Interviewer: The target is a UspA domain-containing protein from Xanthomonadales, and the binder is an 86-residue minibinder.

Target sequence: MKLLVAIDASESSERLLDYVALHWLPRDPVLALVLYHAHGATSAGDGDPLRYARAVCASVGLPCVEHITVEAPAAGILRVAGEIAADAVVLGARDRAASRPLGSVATQVLAASPIPVLVVP

Starting binder: GILFEFEFLEGISAMGWQTKSGERLILFVSKDDDDNPLVSIEFLDENGEVIREVTDPEEIREVFEEYKEYFKTFRDYFFFDFKEEQ

In silico complex, binder last:
């Protein structure tokens, strides 16, 4: 499968990458990731939001491509997923809550995506 | 509850698909007051409006069977180990 994985530099994104590498990769030897980050207009040079995800992919030999755009996250996720012909979208629910309502990005993507969407806590 | 019958739902907050008819099928995993896992399902129209909500466990099982081709999309790639009974 080719997965679009939505990444910010949050703990939730780190858990998501650990989950994919630990549980998904052993079951799909042709797994490939597109690491996606939507850089907001007010985000200015605050480091590398994909650093952890890139390191995980490298450490386990998981093919990944990085894709960064400047746009609202939900719109960017949906547009890029279509452009790359992703098989599914994977994103985190929230950063710090074990049992919380879905965030606005996850809610918007679930409501509009023409391809399968997975939200991980 | 229904979650123990479908172990692949552990560690998931939500899943969503677009159906062949153009509706949206969204499954939510939450917790009740006693911290037991709960599953609910929503069907949305093309405008994102909820047209059906499923919370009854027997009805949820019927949806799983009727729409099993969609739930299999992630089941084959999301794998929580089967727990062996001791």
């Amino acid at each position: 499968m080719k997965l679009l994985v939505a990444i910010d530099a949050s703990e939730s994104s780190e858990r998501l990458l650990d989950y994919v590498a630990l549980h998904w990769l052993p079951r799909d030897p042709v797994l490939a990731l597109v690491l996606y980050h939507a850089h907001g207009a007010t985000s200015a040079g605050d480091g590398d939001p994909l650093r952890y995800a890139r390191a995980v992919c490298a450490s386990v030999g998981l093919p990944c491509v990085e894709h960064i755009t400047v746009e609202a996250p939900a719109a960017g996720i949906l547009r890029v997923a279509g452009e790359i012909a992703a098989d599914a979208v994977v994103l985190g629910a929230r950063d710090r809550a074990a049992s919380r309502p879905l965030g606005s990005v996850a809610t918007q993507v679930l409501a509009a995506s023409p391809i399968p969407v997975l939200v991980v806590p | 509850g229904i979650l123990f019958e479908f172990e692949f739902l552990e560690g998931i907050s939500a899943m969503g698909w677009q159906t062949k008819s153009g509706e949206r099928l969204i499954l939510f995993v939450s917790k009740d007051d006693d911290d037991n896992p709960l599953v609910s399902i929503e069907f949305l129209d093309e405008n994102g409006e909820v047209i059906r909500e499923v919370t009854d466990p027997e009805e949820i099982r019927e949806v799983f069977e009727e729409y099993k081709e969609y739930f299999k999309t992630f089941r084959d790639y999301f794998f929580f180990d089967f727990k062996e009974e001791q």

Where do they meet?

Designer: The binder's second strand pairs with the target's last strand at Val117 and Val119. The site extends to target helices around Leu110 on one side and Tyr19 and Trp24 on the other. All structures and binding effects here are computed, and would need experiments to confirm them.

Interviewer: What would you expect from I26T, F79Y and F80M together?

Designer: Expect roughly unchanged binding, so the starting design remains the incumbent, our best so far. Binder Thr26 still meets target Leu110, and binder Tyr79 rests against target Arg27, though without the old backbone hydrogen bond. Binder positions 80 and 44 let go of target Tyr19 and Ala111 respectively, at no apparent net cost.

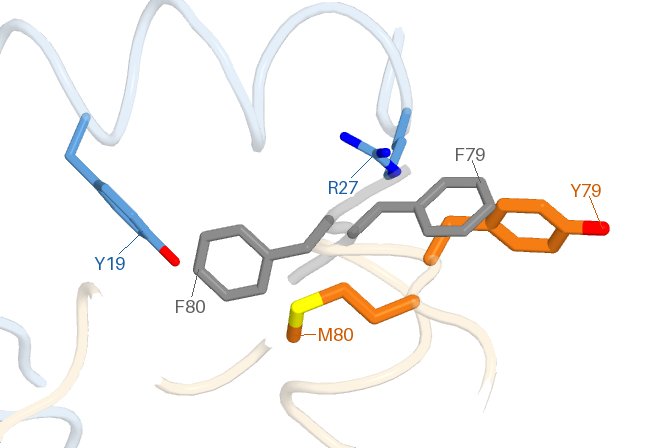
F79Y and F80M beside target Tyr19 and Arg27, with old side chains gray, new ones orange and target residues blue. These views use one predicted model apiece and draw its polar contacts as dashes; the text counts only contacts that most of the models share.

Interviewer: Would A14S, I26L and F79K compromise the binder's hold?

Designer: Yes, severely, the prediction says. In the incumbent, Ala14 lies against target Leu102 and Val119, Ile26 against target Leu110, and Phe79 against target Arg27. The mutant cannot be placed reliably, so its contacts are unknown. A hydroxyl among nonpolar groups, or lysine beside arginine, could be unfavorable.

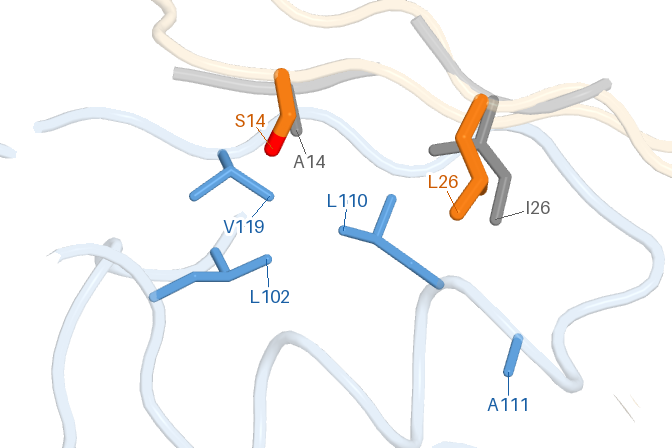
A14S and I26L with target Leu102, Leu110, Ala111 and Val119.

Interviewer: True or false: combining I12F, R24Y and D81N weakens binding.

Designer: True, it is predicted to be far weaker, with no dependable bound arrangement. The incumbent's Arg24 hydrogen-bonds to the target backbone at Leu110, Ala111 and Ser113, which tyrosine probably cannot reproduce. But binder Ile12, against target Leu118, and the peripheral Asp81 also change, so the cause is unresolved.

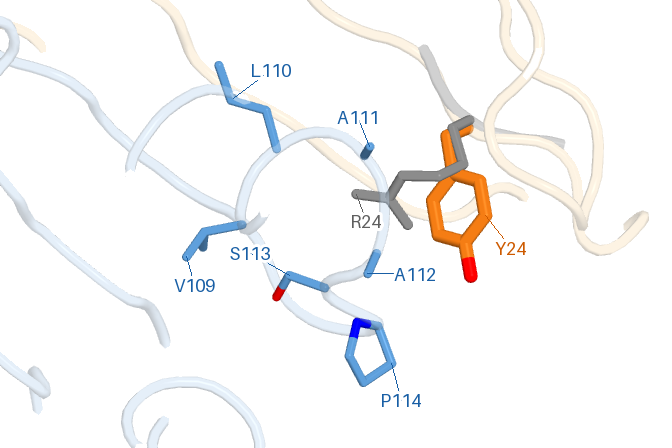
R24Y, laid onto the incumbent's pose, with target Val109 through Pro114.

Interviewer: Compare the E7K, L9P, F78G mutant with the incumbent: which binds more tightly?

Designer: The mutant, by prediction, and it becomes the incumbent. Binder Pro9 reaches target Tyr19, which Leu9 did not, and Lys7 grazes it. Removing the binder's Phe78 ring gives up packing against target Tyr19, Trp24 and Leu118, but binder Phe79 leaves target Arg27 to take over Tyr19 and Trp24. Glycine may permit that rearrangement, though no replacement can be credited alone.

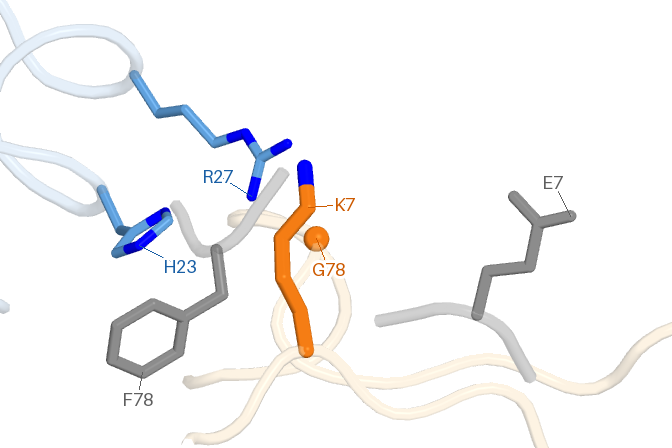
F78G and E7K near target His23 and Arg27, with the old binder laid onto the new pose.

Interviewer: Will the target be bound less tightly after I26A and G78I?

Designer: Yes, much less tightly, as modelled. Binder Ala26 no longer reaches target Leu110. Binder Ile78 settles onto target Tyr19 and Trp24, while binder Phe79 loses that tryptophan, suggesting competition for one surface. A new salt bridge from binder Glu42 to target Arg100 evidently does not compensate.

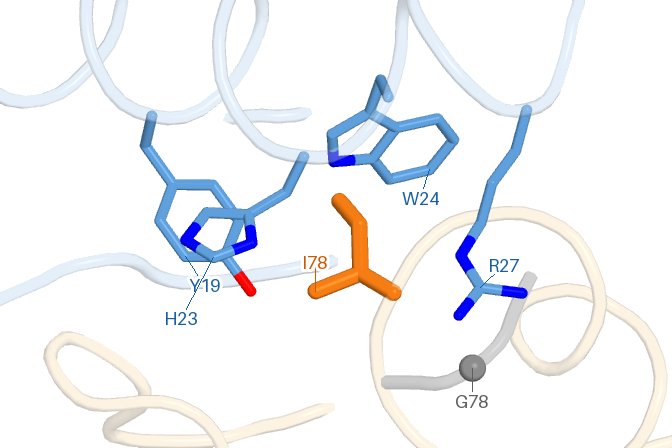
G78I with target Tyr19, His23, Trp24 and Arg27.

Interviewer: Should S13A be avoided?

Designer: No, it boosts predicted binding and is carried forward. Both serine and alanine at this binder position sit against target Pro121, so the contacts do not explain the gain. Perhaps a methyl group suits the nonpolar proline ring better than a hydroxyl does.

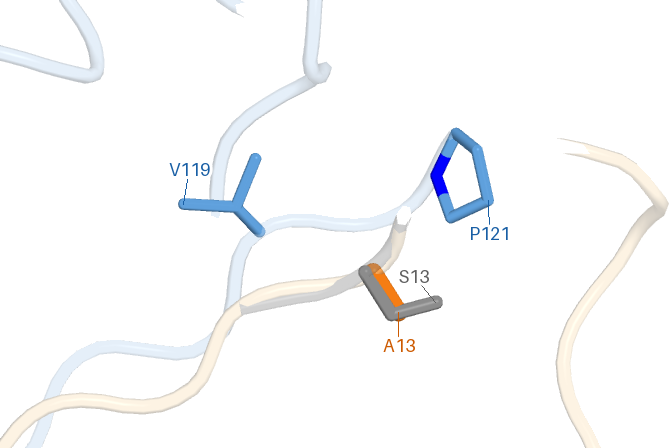
S13A beside target Val119 and Pro121.

Interviewer: What would you expect from I12S?

Designer: Expect weaker binding. In the current incumbent, Ile12 leans on target Pro101. Serine loses that contact and only brushes target Pro121. Although binder Glu10 gains packing there, binder Pro9 and Ala13 lose theirs, so the isoleucine may help position the whole loop.

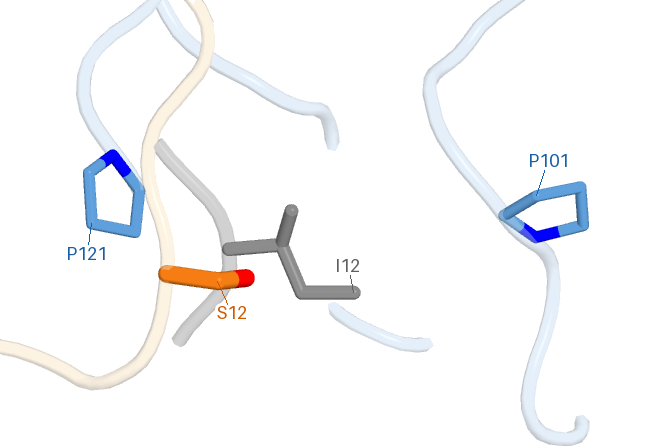
I12S with target Pro101 and Pro121.

Interviewer: Would G16A with D76R loosen the hold?

Designer: Unlikely; the computed hold tightens, and both replacements join the incumbent. Binder Ala16 keeps the backbone hydrogen bond to target Val117 and adds packing against target Leu110. Binder Ala14 also shifts its packing from target Val119 to Leu110. Binder Arg76 merely skims target Met1, where aspartate had no lasting contact. The added methyl is the likelier contributor, but it is not tested alone.

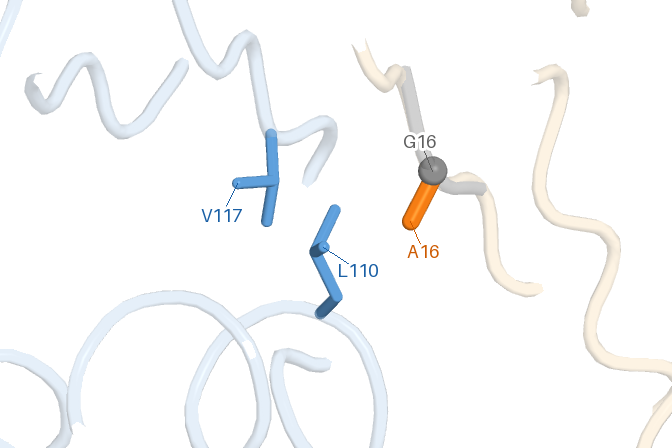
G16A beside target Leu110 and Val117.

Interviewer: True or false: I12Q makes a weaker binder.

Designer: True, according to the prediction. Glutamine trades isoleucine's packing against target Pro101 for glancing touches on Pro101, Leu102 and Pro121. Since short and long polar side chains both fall short, this position probably needs nonpolar surface more than reach.

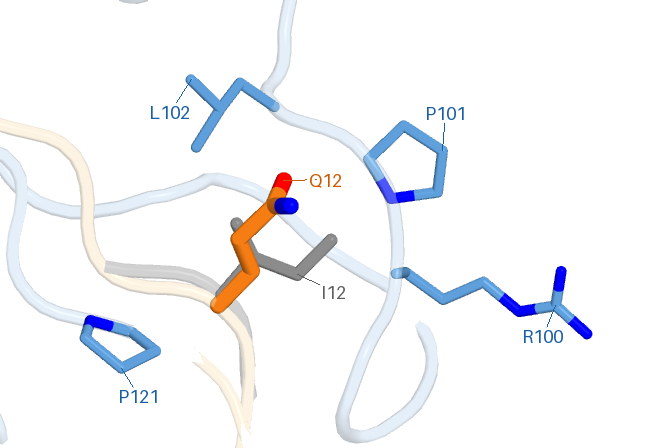
I12Q with target Arg100, Pro101, Leu102 and Pro121.

Interviewer: Which binds more tightly, the incumbent or a G11M, A13V, F79R mutant?

Designer: The incumbent, by a wide predicted margin. Binder Val13 broadens its packing from target Pro121 to include Ala93, Val119 and Val120, while binder Met11 hardly engages. But binder Arg79 abandons the target patch of Tyr19, Trp24 and Leu118 that phenylalanine covered. Losing that hydrophobic cover plausibly outweighs the gains, including a salt bridge from binder Arg76 to target Asp28.

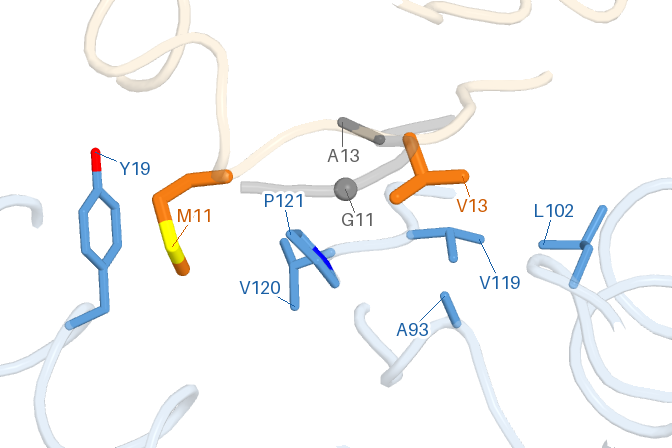
A13V and G11M with target Ala93, Val119, Val120 and Pro121.

Interviewer: Will the target be held less tightly after F8H?

Designer: Yes, a large loss is predicted. Binder Phe8 spans target Tyr19 and Leu118, whereas the smaller, more polar histidine keeps only Tyr19. Binder Lys7 also loses its backbone hydrogen bond to that tyrosine, and binder Pro9 slips off target Tyr19 and Val120. The phenyl ring seems to anchor its neighbors.

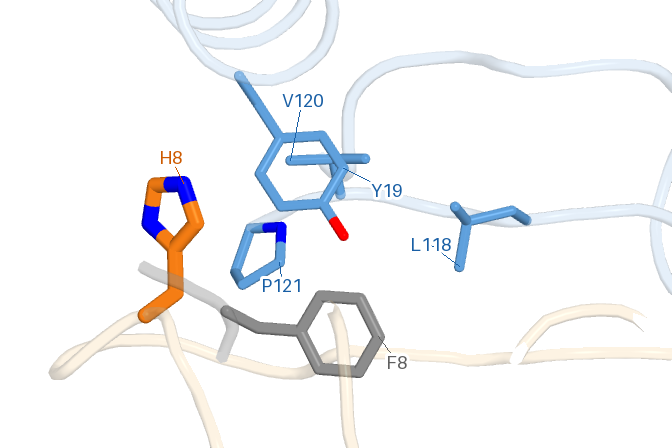
F8H with target Tyr19, Leu118, Val120 and Pro121.

Interviewer: Should the combination of F8Y, P9I and R24S be avoided?

Designer: Yes, predicted binding drops sharply. Binder Tyr8 gains a hydrogen bond to target His23 but leaves Leu118, and binder Ile9 loses proline's contacts with target Tyr19, Val120 and Pro121. Where binder Arg24 bonded to the target backbone from Leu110 through Ser113, serine reaches only Ala111. Any of these losses could matter.

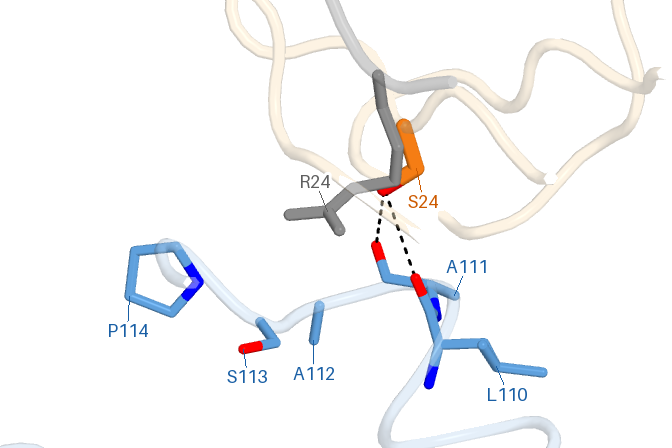
R24S beside target Leu110 through Pro114.

Interviewer: What would you expect from E10K, R24D and F28R?

Designer: Expect far weaker binding, with no trustworthy placement to inspect. The incumbent's Glu10 and Phe28 only graze target Pro121 and Leu102 respectively, so suspicion falls on position 24. Backbone carbonyls at a helix end welcome arginine's positive charge and would tend to repel aspartate, though the other replacements may contribute.

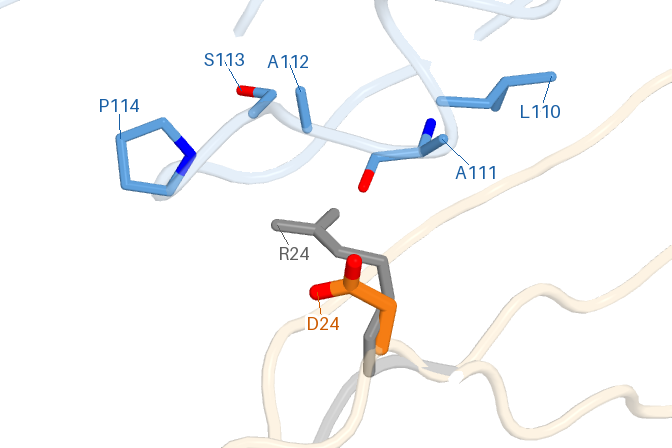
R24D, laid onto the incumbent's pose, with target Leu110 through Pro114.

Interviewer: Would R24F with F28Y compromise the hold?

Designer: Yes, the modelled hold weakens greatly. Binder Phe24 still lies against target Ala111 and Ala112, but its ring cannot donate arginine's hydrogen bonds. Binder Tyr28 makes fuller contact with target Leu102, while binder Lys7 and Pro9 lose contacts. Packing alone appears insufficient at position 24, although that replacement is not isolated.

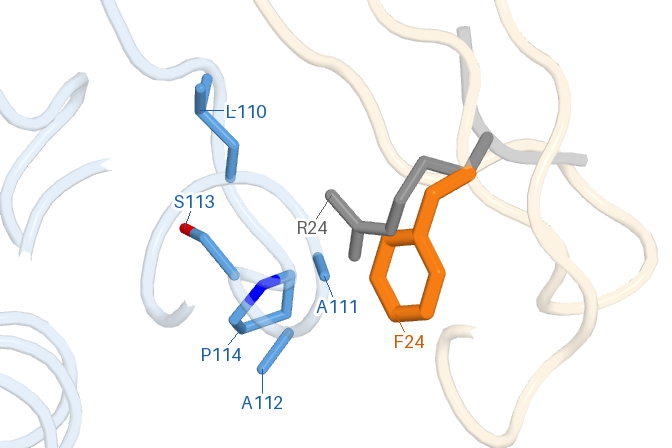
R24F beside target Leu110 through Pro114.

Interviewer: True or false: A14G, Q18M and Y77F together weaken binding.

Designer: True, greatly so in the prediction, and the bound geometry is too uncertain to read. Glycine removes the binder's methyl against target Leu110, methionine replaces the glutamine against target Pro114, and phenylalanine lacks the hydroxyl that probably bonds binder Tyr77 to target Asp28. Their effects cannot be separated.

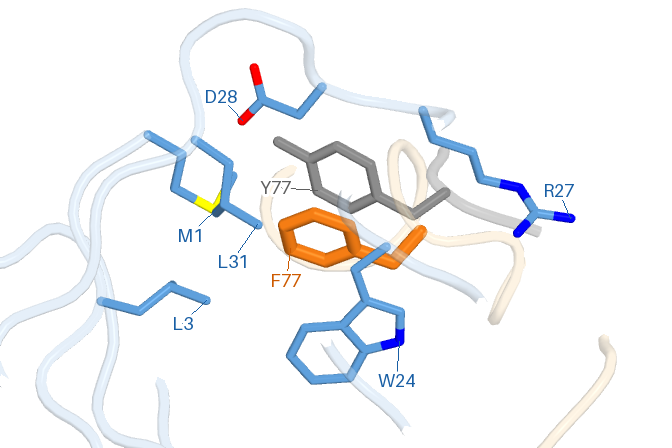
Y77F with target Met1, Trp24, Arg27 and Asp28.

Interviewer: Compare Y77M alone with the incumbent: which holds more tightly?

Designer: The incumbent is predicted to, by far. Methionine retains contact with target Trp24, Arg27 and Asp28, but loses Met1 and the hydrogen bond to Asp28. Extra packing elsewhere does not rescue it, suggesting that this partly polar spot favors an aromatic ring tipped with a hydroxyl.

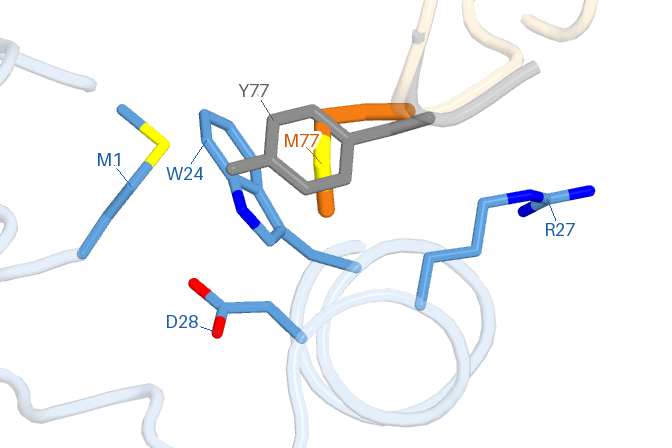
Y77M with target Met1, Trp24, Arg27 and Asp28.

Interviewer: Will the target be bound less tightly after F79W?

Designer: Yes, far less tightly, as computed. Tryptophan keeps phenylalanine's contacts with target Tyr19, Trp24 and Leu118 and adds Val120. However, binder Pro9 loses that same valine, and binder Tyr77 loses its backbone hydrogen bond to target Arg27. The larger ring may crowd its neighbors out of place.

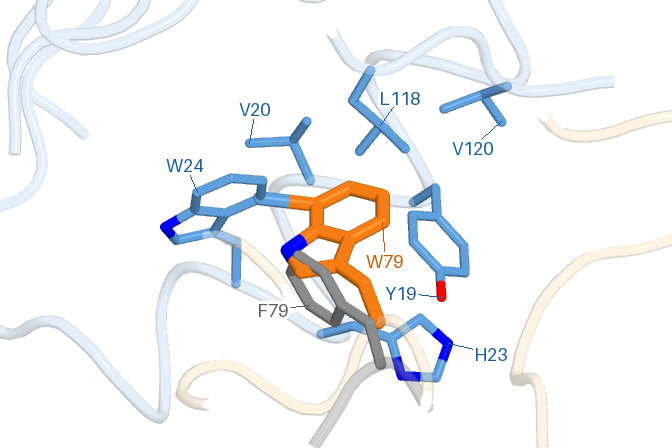
F79W with target Tyr19, Trp24, Leu118 and Val120.

Interviewer: Which design is best overall?

Designer: The one carrying E7K, L9P, S13A, G16A, D76R and F78G. Its predicted binding is far better than the starting design's, and its interface is modelled with confidence.

Final binder: GILFEFKFPEGIAAMAWQTKSGERLILFVSKDDDDNPLVSIEFLDENGEVIREVTDPEEIREVFEEYKEYFKTFRRYGFFDFKEEQ

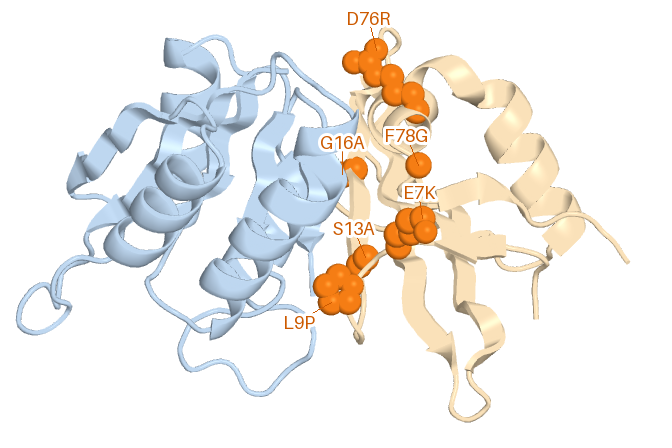
The final complex, with the target pale blue, the binder pale orange and side chains that differ from the start as orange spheres.

Interviewer: What does this target want from a binder?

Designer: The predictions favor a binder strand paired with target Val117 and Val119, carrying small nonpolar side chains: Ala13 against target Pro121, and Ala14 and Ala16 joining binder Ile26 around target Leu110. Nearby, they favor binder Arg24 donating hydrogen bonds to the target backbone from Leu110 through Ser113. Every mutant lacking it fares far worse, though each has other replacements too.

Across target Tyr19, Trp24 and Leu118, they favor the binder's Phe8 and Phe79, accompanied by Pro9 and Gly78. Binder Phe74 also packs here, but is never varied. Binder position 77 suits tyrosine, bonding to target Asp28, and position 12 a hydrophobic side chain against target Pro101.

They argue against polar replacements at binder positions 8 and 12, giving up Tyr77, and positive charge or tryptophan's bulk at 79. An added contact is no guarantee of better predicted binding when neighboring residues lose theirs.